Client: The target is an ArsR family transcriptional regulator from the Rhizobium/Agrobacterium group: MKRASTLLTAMSNPRRLQVLSLIARQEIAVGVLAEQIGLSQSALSQHLAKLRRAGSVKTRRDSQHTYYSCRSAAVLTVLSALEAIAWTEQAAAPSRAKAKVAG

The starting design is a 92-residue minibinder: SEEFERAYKELKDLAELIEELEEDSKEVAKKNPGDKRIKRLYEELKKMAKKLKKALKRIEKERDLEEIRRAEKEAKIALAKYVRYRIEEAEQ

This is the structural model for those sequences.
Amino acid sequence: MKRASTLLTAMSNPRRLQVLSLIARQEIAVGVLAEQIGLSQSALSQHLAKLRRAGSVKTRRDSQHTYYSCRSAAVLTVLSALEAIAWTEQAAAPSRAKAKVAG
Amino acid sequence: SEEFERAYKELKDLAELIEELEEDSKEVAKKNPGDKRIKRLYEELKKMAKKLKKALKRIEKERDLEEIRRAEKEAKIALAKYVRYRIEEAEQ
Repeated sequence: MKRASTLLTAMSNPRRLQVLSLIARQEIAVGVLAEQIGLSQSALSQHLAKLRRAGSVKTRRDSQHTYYSCRSAAVLTVLSALEAIAWTEQAAAPSRAKAKVAG
Repeated sequence: SEEFERAYKELKDLAELIEELEEDSKEVAKKNPGDKRIKRLYEELKKMAKKLKKALKRIEKERDLEEIRRAEKEAKIALAKYVRYRIEEAEQ
């Protein structure tokens, strides 16, 4: 089964990664999510549709709000890996710029 | 122990994901035959998938938690490199 290909396509966008990072921690109402990401609700809705089609998010509606969350183990693993590499890259940054400064 | 069993299960899940990413990268490489980055990433994922398969067999017998942690770290690096590539390709 090629579920990873579909998931990677949905995740391969900086805004959608931001969305997933936020809703992986807690369930968030769509209006709050739009505010936190800095997108109009229309623009966010398009990103959320792609994430829903990939099966990466869950929704819950009450009478006033729609909430999004993410419980996908694959998504959580990818997010964890991306976080780890950011730490590793920071620790292993090239030092050529430092030689110029040390003057 | 409970810590070992949880870590072992997480590594197994990661190994399955790496195998799926290997297959995904193989298809992307077919679609981009001149792209040396995707070819390298495919080869890295292929090597990692083999390494994880062997490590899981060894770990099951020896119950070495530290080997789980080392394998997990290596696998997450390979995974993150590929996801970054896919993000960059999508931004074109």

Where do they meet?

Consultant: The binder's first helix lies against target Ala4, Ser5, Leu8 and Thr77. Its third helix spans target residues from Leu8 to Leu17 and from Val78 to Ile85. All structures and binding effects here are computed predictions, not measurements.

Client: Is I77Y/R84H predicted to be deleterious to binding?

Consultant: Binder Ile77 has no steady contact, and Arg84 grazes target Ile85. No, the pair looks neutral, so the start remains the incumbent. Tyr77 finds no partner, while His84 meets target Leu82 and binder Ala90 loses target Ser12, changes that may cancel.

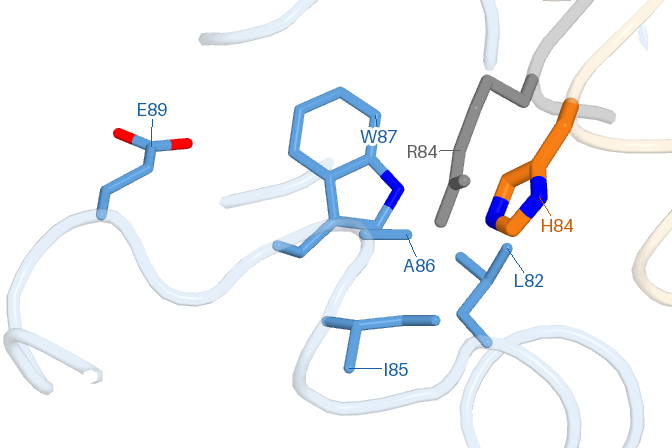
R84H near target Leu82, Ile85 and Glu89, with the old side chain gray, the new one orange and target residues blue. These views use one predicted model apiece and draw its polar contacts as dashes; the text goes by what most predictions agree on, which may be fewer bonds.

Client: Tell me plainly whether E23K/R84F should help or harm binding.

Consultant: Binder Glu23 has no steady partner, and Arg84 brushes target Ile85. The prediction is harm. Lys23 skims target Met1 and Phe84 reaches target Leu82, but the binder's Val83 and Ala90 lose target Val78 and Ser12 respectively, perhaps outweighing those gains.

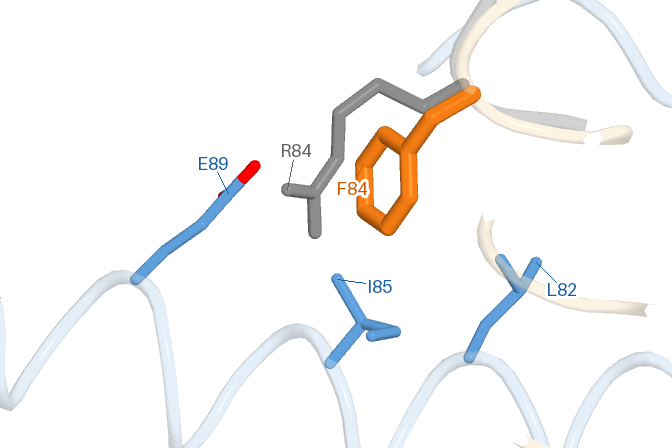
R84F near target Leu82, Ile85 and Glu89.

Client: What is the expected affinity change for K76W/L79W?

Consultant: Binder Lys76 hydrogen-bonds to target Ser80 and rests on Ala81, while binder Leu79 contacts target Val78. Expect a large decrease. No reliable binding arrangement emerges, possibly because two bulky rings cannot fit against this target helix.

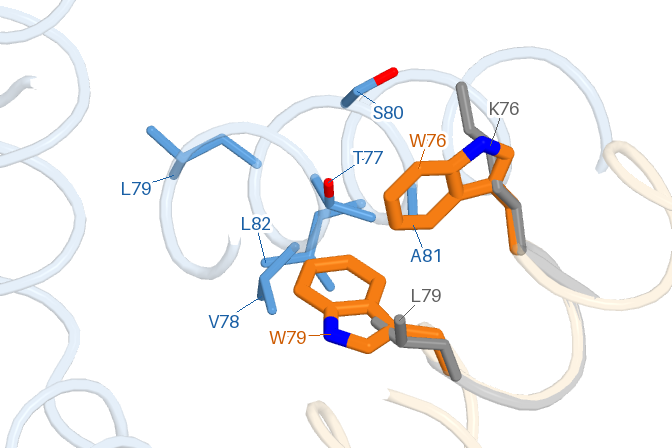
K76W/L79W laid onto the incumbent's pose, beside target Thr77 through Leu82.

Client: Is E23L/A80Q expected to be deleterious?

Consultant: Binder Glu23 is unengaged, whereas Ala80 nestles among target Ala81, Leu82 and Ile85. Yes, it is predicted to be deleterious. Leu23 makes no steady contact, and Gln80 keeps only target Ile85. A longer, polar side chain probably suits this hydrophobic patch poorly.

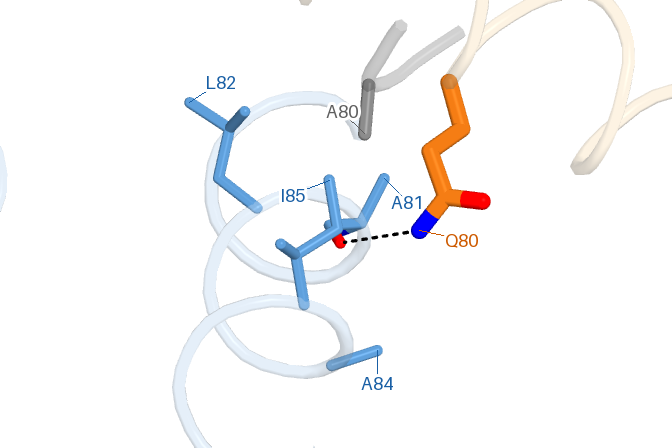
A80Q near target Ala81, Leu82, Ala84 and Ile85.

Client: Does L79Y/K81F help or harm?

Consultant: Binder Leu79 sits against target Val78, and Lys81 just reaches target Ile85. It harms predicted binding greatly. The complex cannot be modelled with confidence; crowding at binder position 79 is plausible, though either mutation could be responsible.

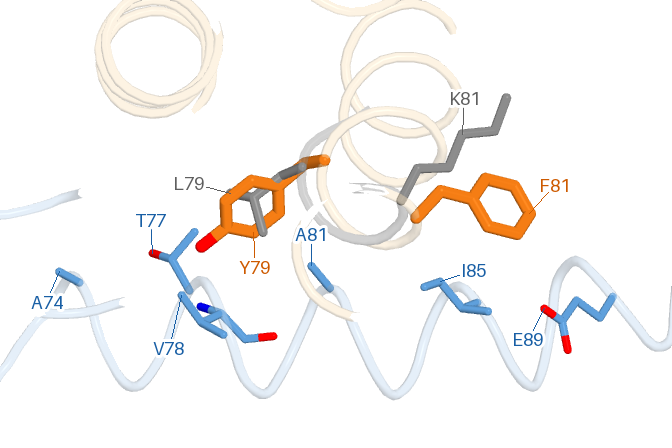
L79Y/K81F near target Thr77, Val78, Ala81 and Ile85.

Client: How should affinity change with D24E/E91N?

Consultant: Binder Asp24 touches target Ser5, and Glu91 touches target Pro14. An increase is predicted, making this the incumbent. Glu24 adds a hydrogen bond to target Ser5, perhaps through its extra reach, while Asn91 only brushes target Ser12 and Pro14. Binder Leu79 gains target Ala81 and Val83 gains target Leu8, although Ala90 loses target Ser12. The step does not separate the two mutations.

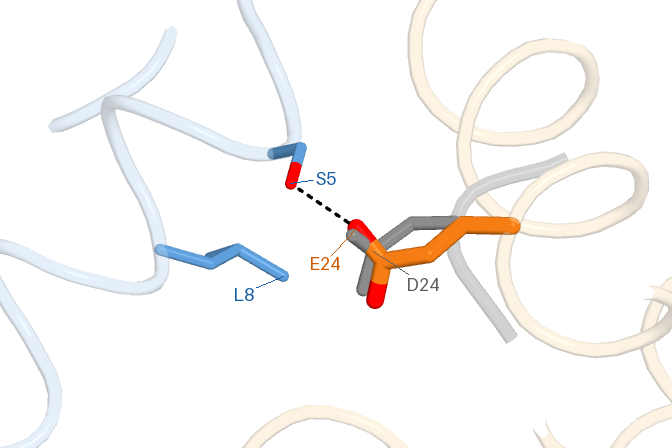
D24E near target Ser5 and Leu8.

Client: On that background, is L17S/E20F deleterious?

Consultant: Binder Leu17 and Glu20 both rest on target Ala4, and Glu20 hydrogen-bonds to its backbone. Yes, severely, by prediction. No dependable pose results. Serine offers less hydrophobic surface and phenylalanine's ring cannot make that bond, so the first helix may lose its hold.

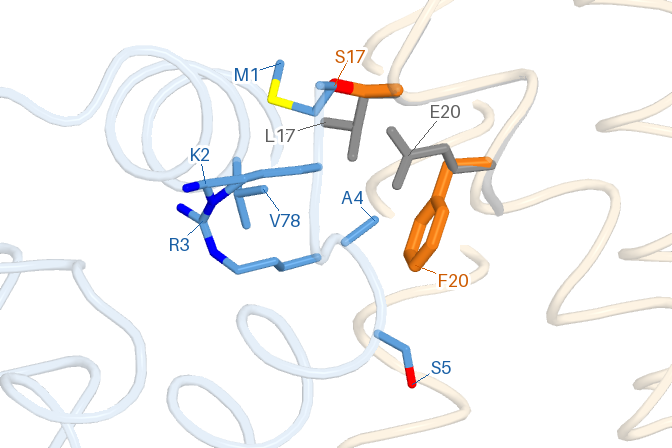
L17S/E20F laid onto the incumbent's pose, beside target Met1 through Ser5 and Val78.

Client: Plainly, does E20Q/K81M help or harm?

Consultant: Binder Glu20 bonds to target Ala4, while Lys81 skims target Ile85. It harms modelled binding. Gln20 contacts target Met1 instead, and Met81 has no steady partner. A carboxylate may be the better acceptor for exposed backbone amides at the start of the target helix.

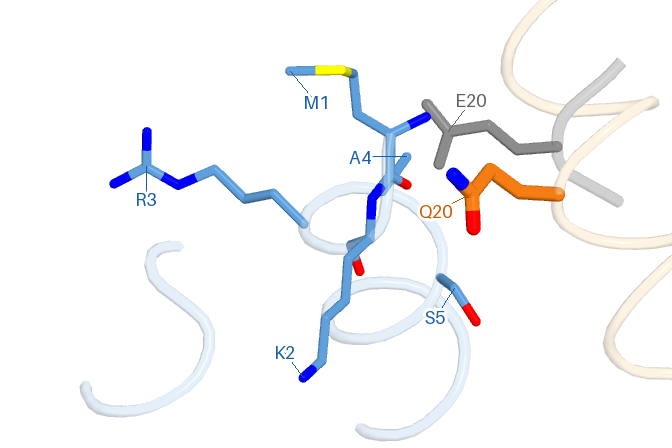
E20Q near target Met1 through Ser5.

Client: What affinity change is expected for L17W/E20F?

Consultant: Both original binder residues meet target Ala4, Glu20 with its hydrogen bond. A large decrease is expected. Trp17 spreads over target Ala4, Ala74, Thr77 and Val78, and Phe20 over target Met1, Ala4 and Ser5. However, the backbone bond disappears and binder Val83 loses target Leu8. Broader contact apparently cannot compensate.

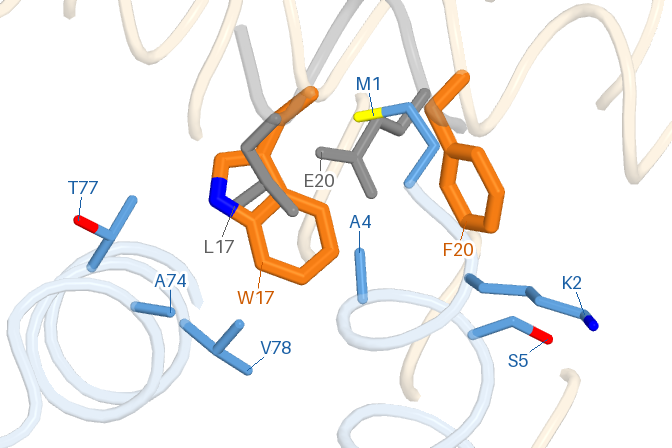
L17W/E20F near target Met1, Ala4, Ser5, Thr77 and Val78.

Client: Would L14G/L79V be deleterious?

Consultant: Binder Leu14 grazes target Thr77, and Leu79 covers target Thr77, Val78 and Ala81. Yes, the predicted loss is large. Gly14 has no steady contact, and Val79 gives up target Thr77. Shorter reach may matter, and both replacements favor helices less than leucine does.

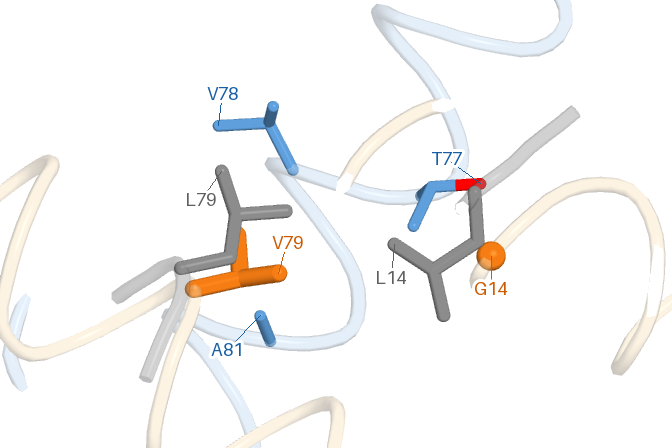
L14G/L79V near target Thr77, Val78 and Ala81.

Client: Tell me whether E24Y/K81M helps or harms.

Consultant: Binder Glu24 hydrogen-bonds to target Ser5, and Lys81 lightly touches target Ile85. It does great harm to computed binding. The binder's placement becomes uncertain, so contacts offer no explanation, though tyrosine may be too bulky beside that serine.

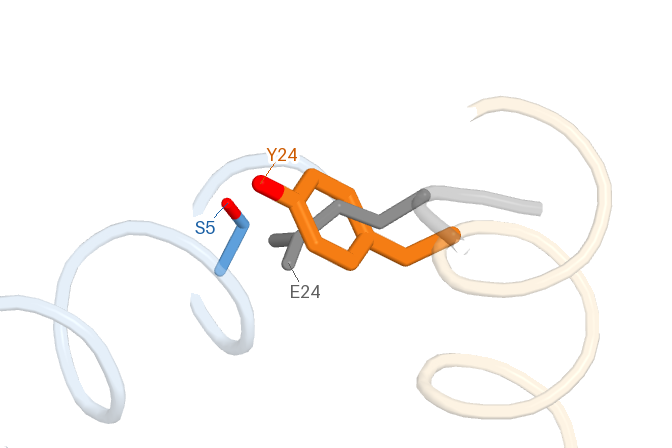
E24Y near target Ser5.

Client: What should E16W/V83G do to affinity?

Consultant: Binder Glu16 has no steady partner, but Val83 fits among target Leu8, Val78 and Leu82. A large decrease is predicted, with no trustworthy pose. Glycine probably removes a hydrophobic bridge between two target helices, though Trp16 could contribute.

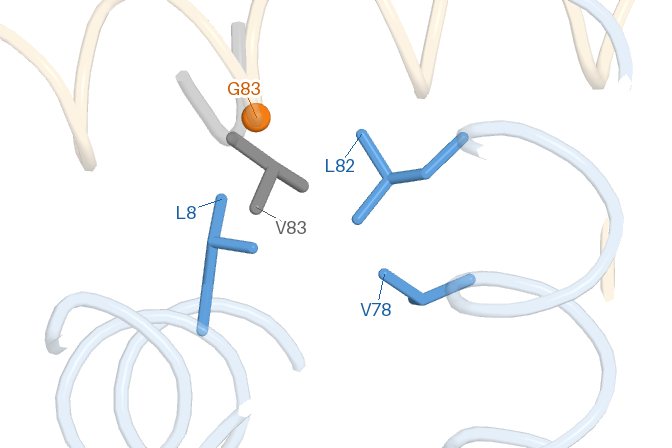
V83G near target Leu8, Val78 and Leu82.

Client: Is A80G/E89M deleterious?

Consultant: Binder Ala80 now contacts target Ala81 and Ile85; binder Glu89 is unengaged. No, it is predicted to be highly advantageous, and becomes the incumbent. Gly80 only skims target Ala81, Leu82 and Ile85, and Met89 finds no partner. Binder Lys76 adds packing against target Ser80, Asn91 bonds to the backbone of target Ser12, and Leu79 loses target Val78. Removing a methyl group may let the helix settle differently, but neither mutation is tested alone.

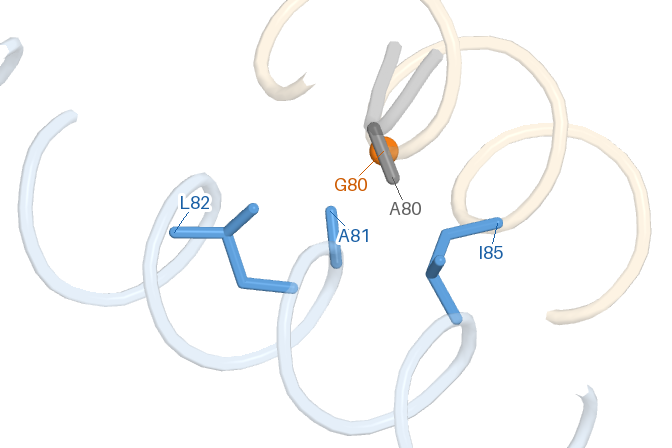
A80G near target Ala81, Leu82 and Ile85.

Client: From there, does L79P/I87A help or harm?

Consultant: Binder Leu79 lies on target Ala81, and Ile87 on target Ser12 and Leu82. It sharply harms predicted binding. Pro79 loses steady contact, Ala87 meets target Ser12 and Asn13, and the binder shifts. Its Leu21, Glu24 and Tyr82 lose packing against target Ala4, Ser5 and Leu8 respectively. Proline may distort the third helix, while alanine fills less space.

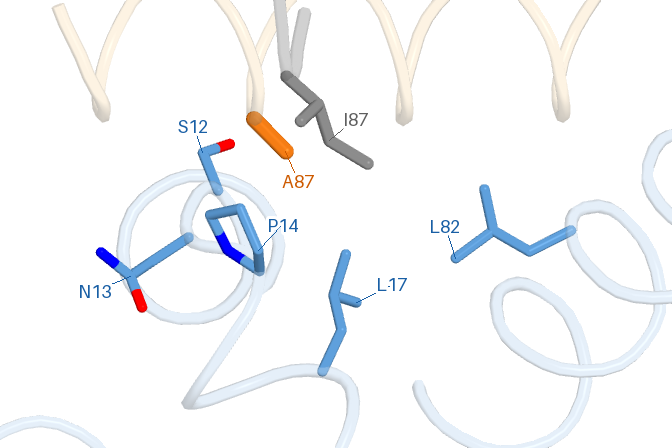
I87A near target Ser12, Asn13, Pro14, Leu17 and Leu82.

Client: What is the expected affinity change for E20N/Y82V?

Consultant: Binder Glu20 bonds to target Ala4, and Tyr82 covers target Leu8. Expect a large decrease. Asn20 scarcely reaches target Ala4, and Val82 makes no steady contact, suggesting both are too short. Binder Leu79 regains target Val78, but Ile87 loses target Leu82 and Asn91 loses its backbone bond.

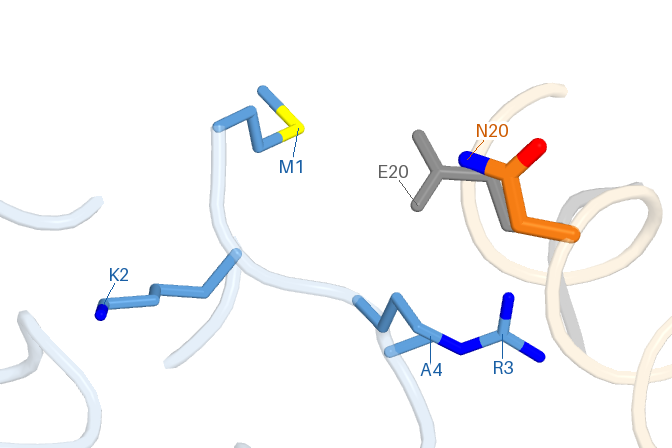
E20N near target Met1 through Ala4.

Client: Is E20N/N91V deleterious?

Consultant: Binder Glu20 and Asn91 hydrogen-bond to the target backbone at Ala4 and Ser12. Yes, predicted binding weakens. Asn20 rests on target Met1 and Val91 on target Pro14, probably a poor exchange for those bonds.

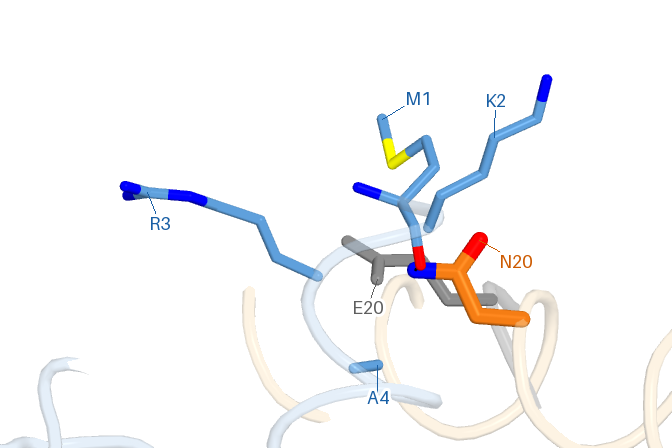
E20N beside target Met1, Lys2, Arg3 and Ala4.

Client: Should E10R/E16K help or harm?

Consultant: These binder glutamates have no steady target contacts. Neither, really: predicted binding is about the same, and the incumbent stays. Arg10 and Lys16 are also unengaged, which probably explains why charge reversal is tolerated.

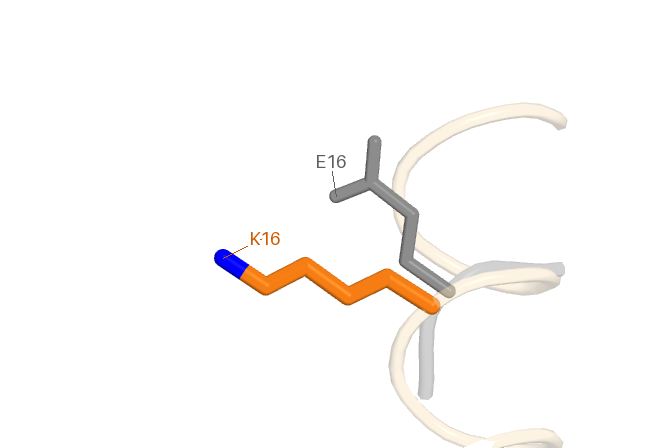
E16K, with no target residue close enough to draw.

Client: Which design comes out best overall?

Consultant: The one carrying D24E/A80G/E89M/E91N, with a confidently modelled interface and far better predicted binding than the start: SEEFERAYKELKDLAELIEELEEESKEVAKKNPGDKRIKRLYEELKKMAKKLKKALKRIEKERDLEEIRRAEKEAKIALGKYVRYRIEMANQ

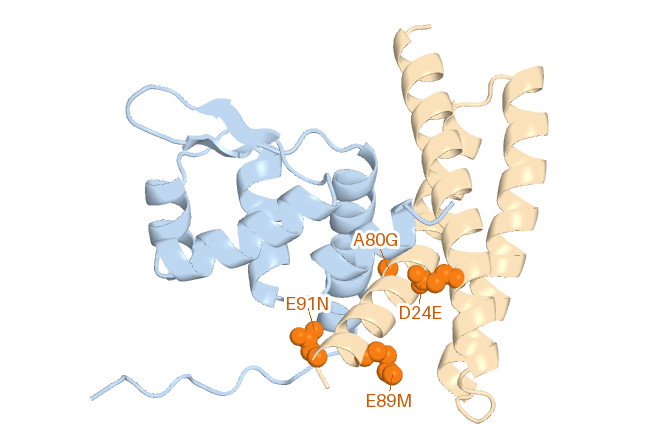
The final complex, with the target pale blue, the binder pale orange and side chains that differ from the start as orange spheres.

Client: What does this target want from a binder?

Consultant: The predictions favor a hydrophobic center edged with hydrogen bonds. Binder Leu17, Leu21, Leu79, Tyr82, Val83 and Ile87 cover a surface that includes target Ala4, Leu8, Ala81 and Leu82. Around it, glutamates at binder positions 20 and 24 bond to target Ala4 and Ser5, while binder Lys76, Arg86 and Asn91 bond to target Ser80, Thr9 and Ser12. Binder Ile77 and Arg84 meet target Ile85, and Arg84 forms a salt bridge with target Glu89.

Because mutations come in pairs, individual preferences are inferences. On the binder, the predictions favor a tiny residue at 80, leucine at 79 and glutamate at 20. They disfavor aromatic rings at 17, 20, 24 and 79, proline within the third helix, and trimming the side chains at 82, 83 and 87.